The binder covers a patch of ribosomal RNA large subunit methyltransferase H from Bdellovibrionales, formed by a helix near the start of the target chain, another near its end, and several neighbouring loops. The surface mixes greasy side chains with charged ones and exposed backbone. All structures and binding outcomes here come from computation, not from experiment.

The target sequence is: MKMVLYYLQTKQEPWVEEAARQLEKKIARFIPFEVIALKSKSHSRAAAAEKKLAEEKKLLEVLNDGDFVILFDEKGKLSKGSKEFAQQVQKALESGKQRVVFVIGGPYGFTDAIRKKSRVMLSLSPLTMNHFVAKVASLEQLYRAFTILKNIPYHND

The starting design, a 68-residue minibinder, is: GKYEKLKEILKGAPPDSALAIALRAFFKYKDNTGASPEKKEEQNNKQMEQAAQLAVLAEIQDKKDRGQ

The binder's helix 2 lies along target residues 14 to 26 and reaches target E140. Its helix 3 runs from target E13 and W15, across V133 and L127, to the region around S82. Each step makes one change to the parent sequence, meaning the best design up to that point.

## Step 1: A22→L

Binder A22, in helix 2, only grazes target W15, A19 and V136. Leucine here is predicted to impair binding, and the parent sequence stays. The variant cannot be placed on the target with confidence, so there are no reliable new contacts to explain the loss.

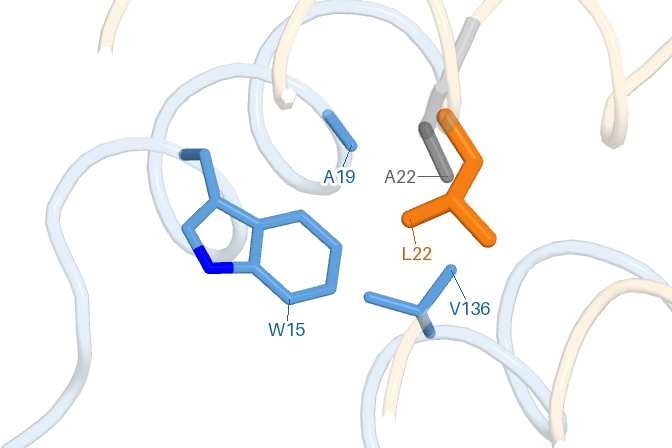
Binder A22→L beside target W15, A19 and V136, with the old side chain gray, the new one orange and target residues blue. These views use one predicted model apiece and draw its polar contacts as dashes; only those that persist from model to model count as bonds in the text.

## Step 2: A25→V

One turn further along, binder A25 rests against target W15 and E18. The valine variant is a poorer predicted binder and is dropped. Valine keeps both contacts and adds target A19, but its branched side chain is less suited to a helix and may crowd a spot where alanine fits closely.

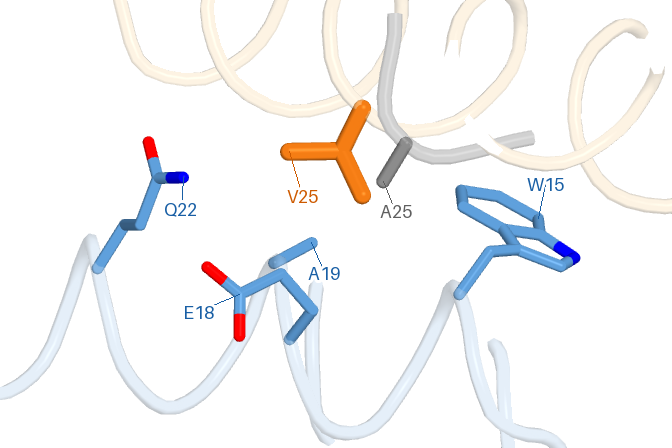
Binder A25→V with target W15, E18, A19 and Q22.

## Step 3: K46→E

Binder K46, in helix 3, has no consistent contact with the target. Reversing its charge is predicted to be tolerated, with no gain to carry forward. The glutamate sits near the like charge of target E13, though flexible side chains can probably turn away from each other at little cost.

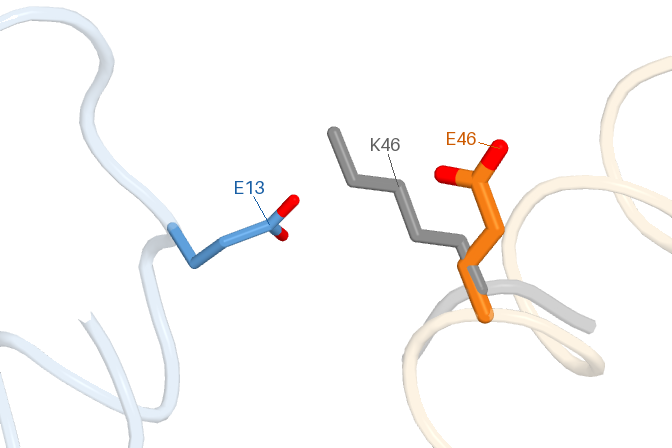
Binder K46→E near target E13.

## Step 4: Q53→V

Binder Q53, in helix 3, hydrogen-bonds to the backbone of target T128 and leans on V133. Valine is predicted to be severely damaging and is rejected. No dependable bound arrangement emerges. A likely cause is that valine has neither the reach nor the amide needed to bond to that backbone.

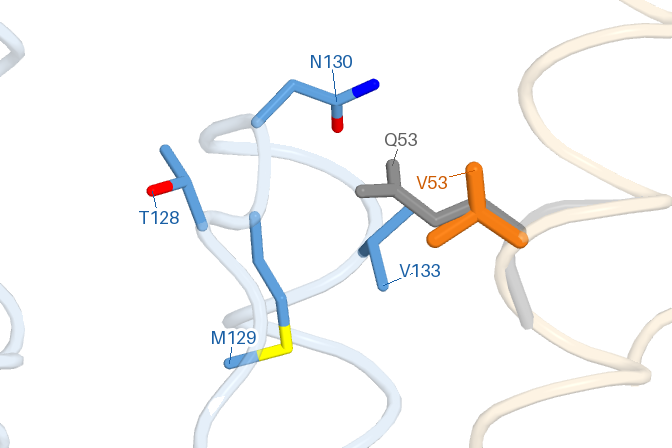
Binder Q53→V with target T128, M129, N130 and V133.

## Step 5: Q68→N

The binder's last residue, Q68, brushes target K80. Shortening it to asparagine leaves predicted binding about the same, so glutamine stays. N68 forms a hydrogen bond to the backbone of target K80, but a bond from a presumably mobile chain end may be worth little.

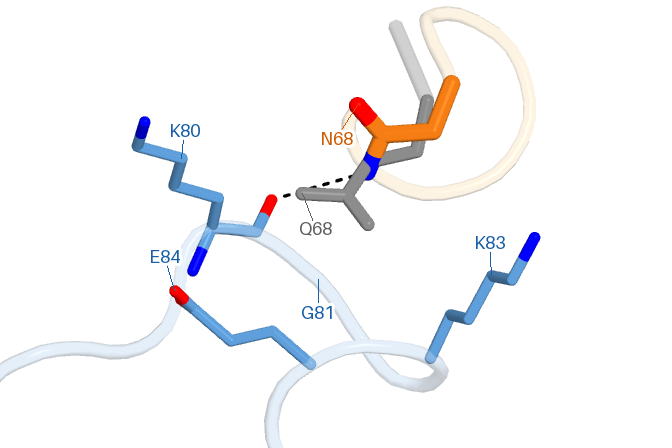
Binder Q68→N with target K80, G81, K83 and E84.

## Step 6: L54→N

Binder L54, midway along helix 3, nestles against target V133 and V136. Asparagine is predicted to impair binding greatly, and leucine is retained. The variant's position on the target is uncertain. The two valines offer an amide no side-chain hydrogen bonds, so the change probably gives up hydrophobic contact and gets nothing back.

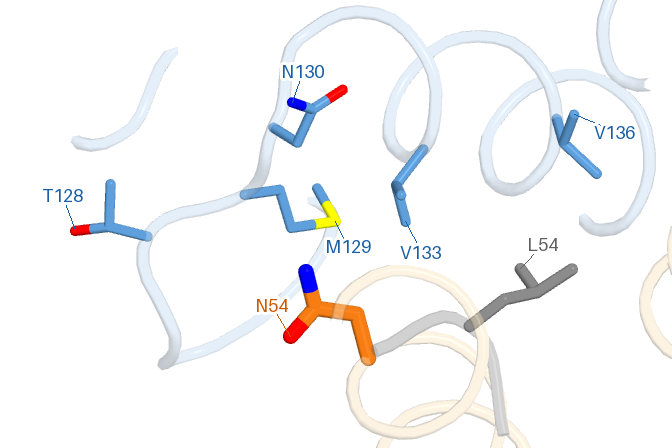
Binder L54→N, laid onto the earlier design's pose, with target T128, M129, N130, V133 and V136.

## Step 7: Q43→Y

Binder Q43, early in helix 3, makes no lasting contact with the target. Tyrosine is predicted to improve binding, and this variant becomes the parent sequence. Y43 hydrogen-bonds to target E13, while binder Q47 switches its hydrogen bond from E13 to target W15 and still touches E13. The long, rigid side chain seems to extend the interface, though the rearrangement around it may contribute too.

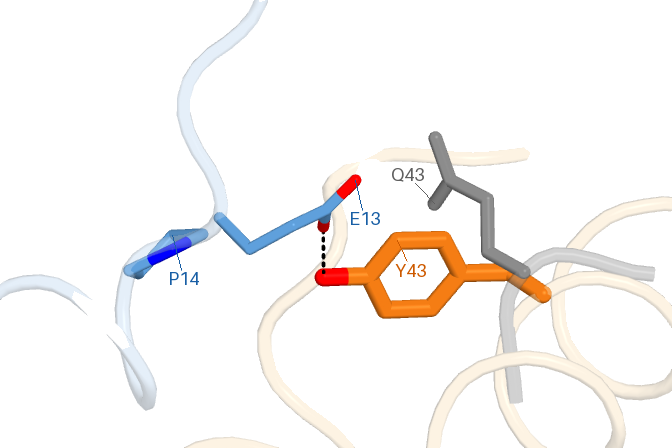
Binder Q43→Y with target E13 and P14.

## Step 8: K64→A

Late in helix 3, binder K64 hydrogen-bonds to the backbone of target S79 and lies against K80 and G81. Alanine is predicted to be tolerated but brings no advantage, so it is not adopted. It barely reaches those last two residues. Binder I60 picks up target P126, and binder Q61 loses its packing with target Q141. The lysine's bond appears dispensable, perhaps because water competes well for it.

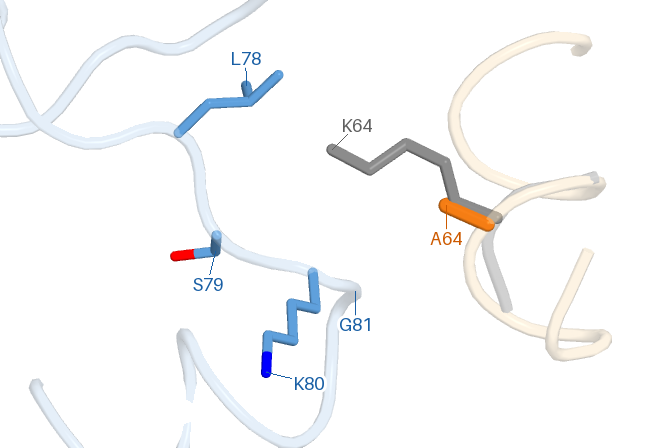
Binder K64→A with target L78, S79, K80 and G81.

## Step 9: A25→I

In the current parent sequence, binder A25 touches target W15, E18 and A19. With isoleucine, the design is a much poorer predicted binder and is discarded. I25 adds target Q22, and binder L54 gains target A137, but binder I21 loses target A19 and the bond from Y43 to target E13 disappears. As with valine, extra contacts may reflect crowding, here enough to shift the binder.

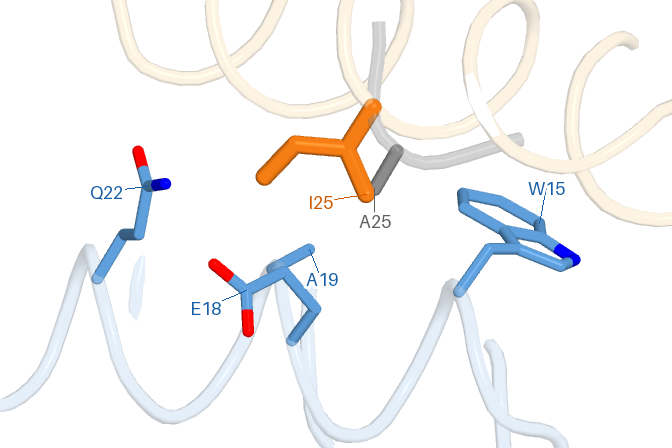
Binder A25→I with target W15, E18, A19 and Q22.

## Step 10: L57→S

Binder L57, in helix 3, sits against target L127 and M129. Predicted binding hardly moves with serine, and the parent sequence is unchanged. S57 keeps only a faint contact with M129, and binder Q47 and L54 lose packing against target W15. The contacts do not explain why these losses cost so little.

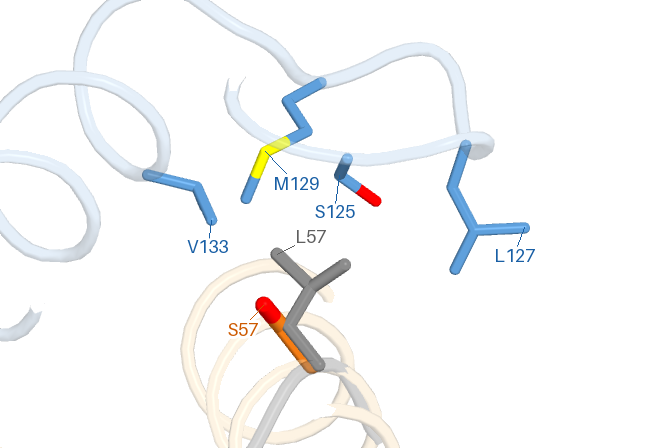
Binder L57→S with target S125, L127, M129 and V133.

## Step 11: Q47→M

Binder Q47, in helix 3, touches target E13 and W15 and hydrogen-bonds to the latter. Methionine is predicted to be advantageous and joins Y43 in the parent sequence. M47 lies against target W15, and Y43 gives up its bond to E13 to meet the same ring. Binder K46 now touches target E13, and the backbone of binder A18 bonds to target E140. Binder A18 and Y29 lose contact with target L23 and E18, respectively. More nonpolar cover for the tryptophan is a plausible reason for the gain, though much shifts at once.

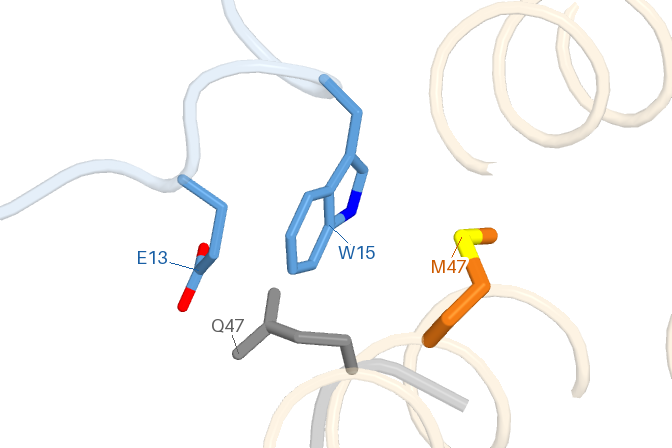
Binder Q47→M with target E13 and W15.

## Step 12: A22→L

The change from step 1 is now made with Y43 and M47 present, where binder A22 lightly touches target W15 and A19. This time the result is a better predicted binder, and it becomes the parent sequence. L22 fits against target W15, V16 and A19, while M47 loses its contact with W15. Leucine appears to fill a hydrophobic gap that became usable after the helix 3 changes, although which of the two matters is not isolated.

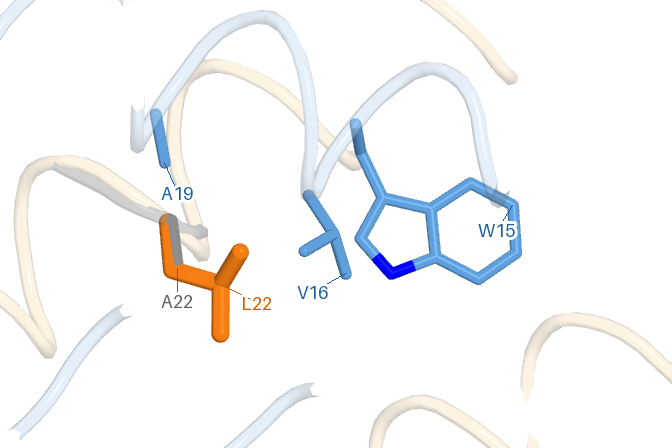
Binder A22→L with target W15, V16 and A19.

## Step 13: G67→N

Binder G67, at the end of helix 3, has no regular partner on the target. Asparagine is predicted to be neutral and is not kept. It finds no partner either, which probably explains the lack of effect.

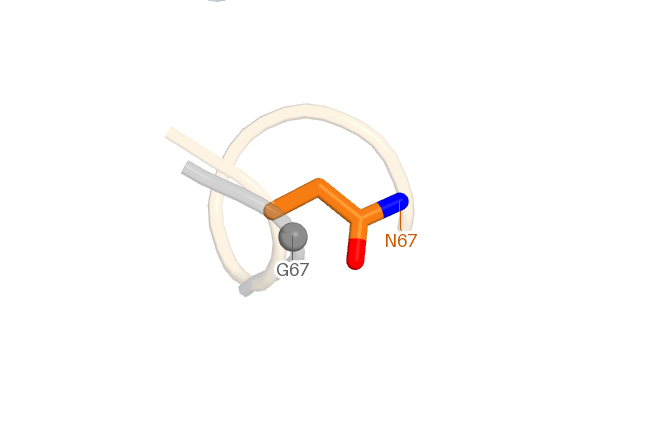
Binder G67→N, with no target residue close enough to draw.

## Step 14: A18→Q

Binder A18, near the start of helix 2, sits against target E140 and hydrogen-bonds to it through its backbone. Predicted binding is strongly impaired by glutamine, so alanine remains. Q18 touches target V136 and E140, but the backbone bond is gone, as is the bond from binder Q53 to the backbone of target N130. The longer side chain may hold the helix too far from the glutamate.

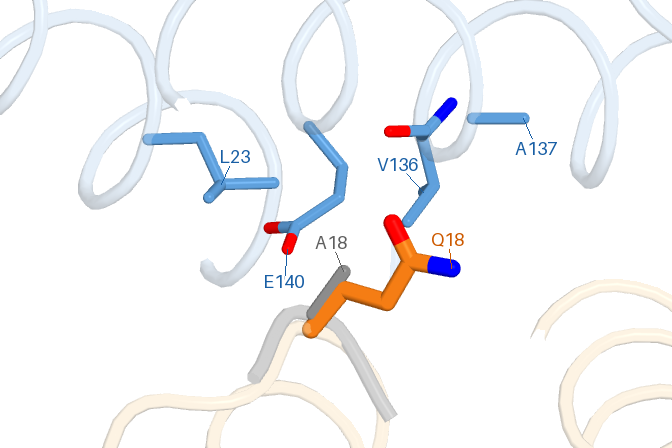
Binder A18→Q with target L23, V136, A137 and E140.

## Step 15: A25→P

Binder A25 is in contact with target W15 and E18. Proline is predicted to be damaging and is set aside. It keeps both contacts, and binder D16 gains a salt bridge to target K26, but binder L54 loses target V136. Proline probably distorts helix 2. Like valine and isoleucine, it is bulkier near the backbone and less comfortable within a helix than alanine.

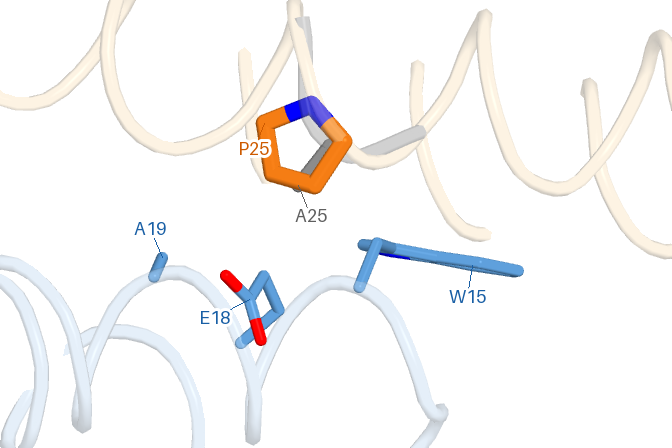
Binder A25→P with target W15, E18 and A19.

## Step 16: A18→P

Binder A18 meets target E140 through both packing and a backbone hydrogen bond. The proline variant is a far poorer predicted binder, leaving the parent sequence in place. P18 still touches E140 but has no backbone NH to donate. Both replacements at this position lose that bond, which suggests it matters, although added bulk could also hurt in each case.

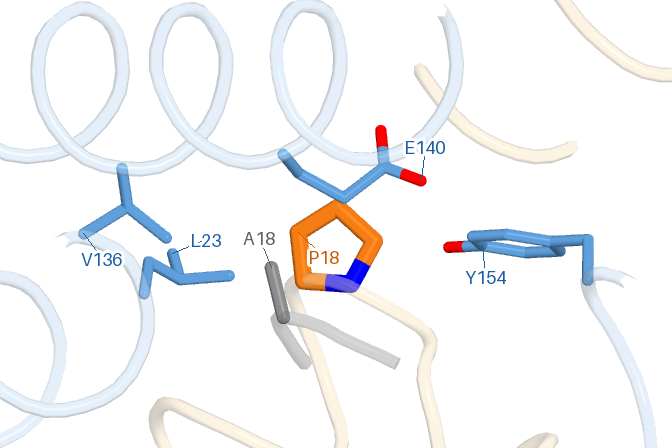
Binder A18→P with target L23, V136, E140 and Y154.

## The resulting design

The best design carries A22→L/Q43→Y/Q47→M. It is a far better predicted binder than the start, and its interface is modelled with confidence.

Its sequence is: GKYEKLKEILKGAPPDSALAILLRAFFKYKDNTGASPEKKEEYNNKMMEQAAQLAVLAEIQDKKDRGQ

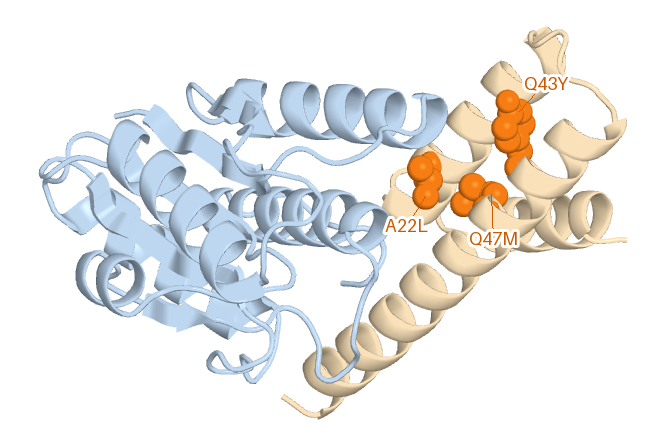
The final complex, with the target pale blue, the binder pale orange and the side chains that differ from the start as orange spheres.

## What this target wants

The predictions favor surrounding target W15 with hydrophobic and aromatic side chains. Binder L22, A25, F26, Y29 and Y43 all meet it in the final model, and binder Q50 hydrogen-bonds to it. Methionine is favored at binder position 47 even though it ends up without a steady contact. Leucine at 22 is favored with Y43 and M47 present, but not in the starting design.

They also favor alanine at binder 18, with its backbone free to bond to target E140, and alanine at 25, close against target W15 and E18. In helix 3, they favor a hydrophobic residue at 54 against target V133 and V136, and a long polar one at 53 that reaches the target backbone around T128 to N130. Binder I21, Q61 and D65 also make interface contacts, but are never varied.

Binder positions 46, 57, 64, 67 and 68 tolerate the one change tried at each. The changes to avoid, by these predictions, are bulk or proline at 18 and 25, a polar replacement for L54, and a short nonpolar replacement for Q53.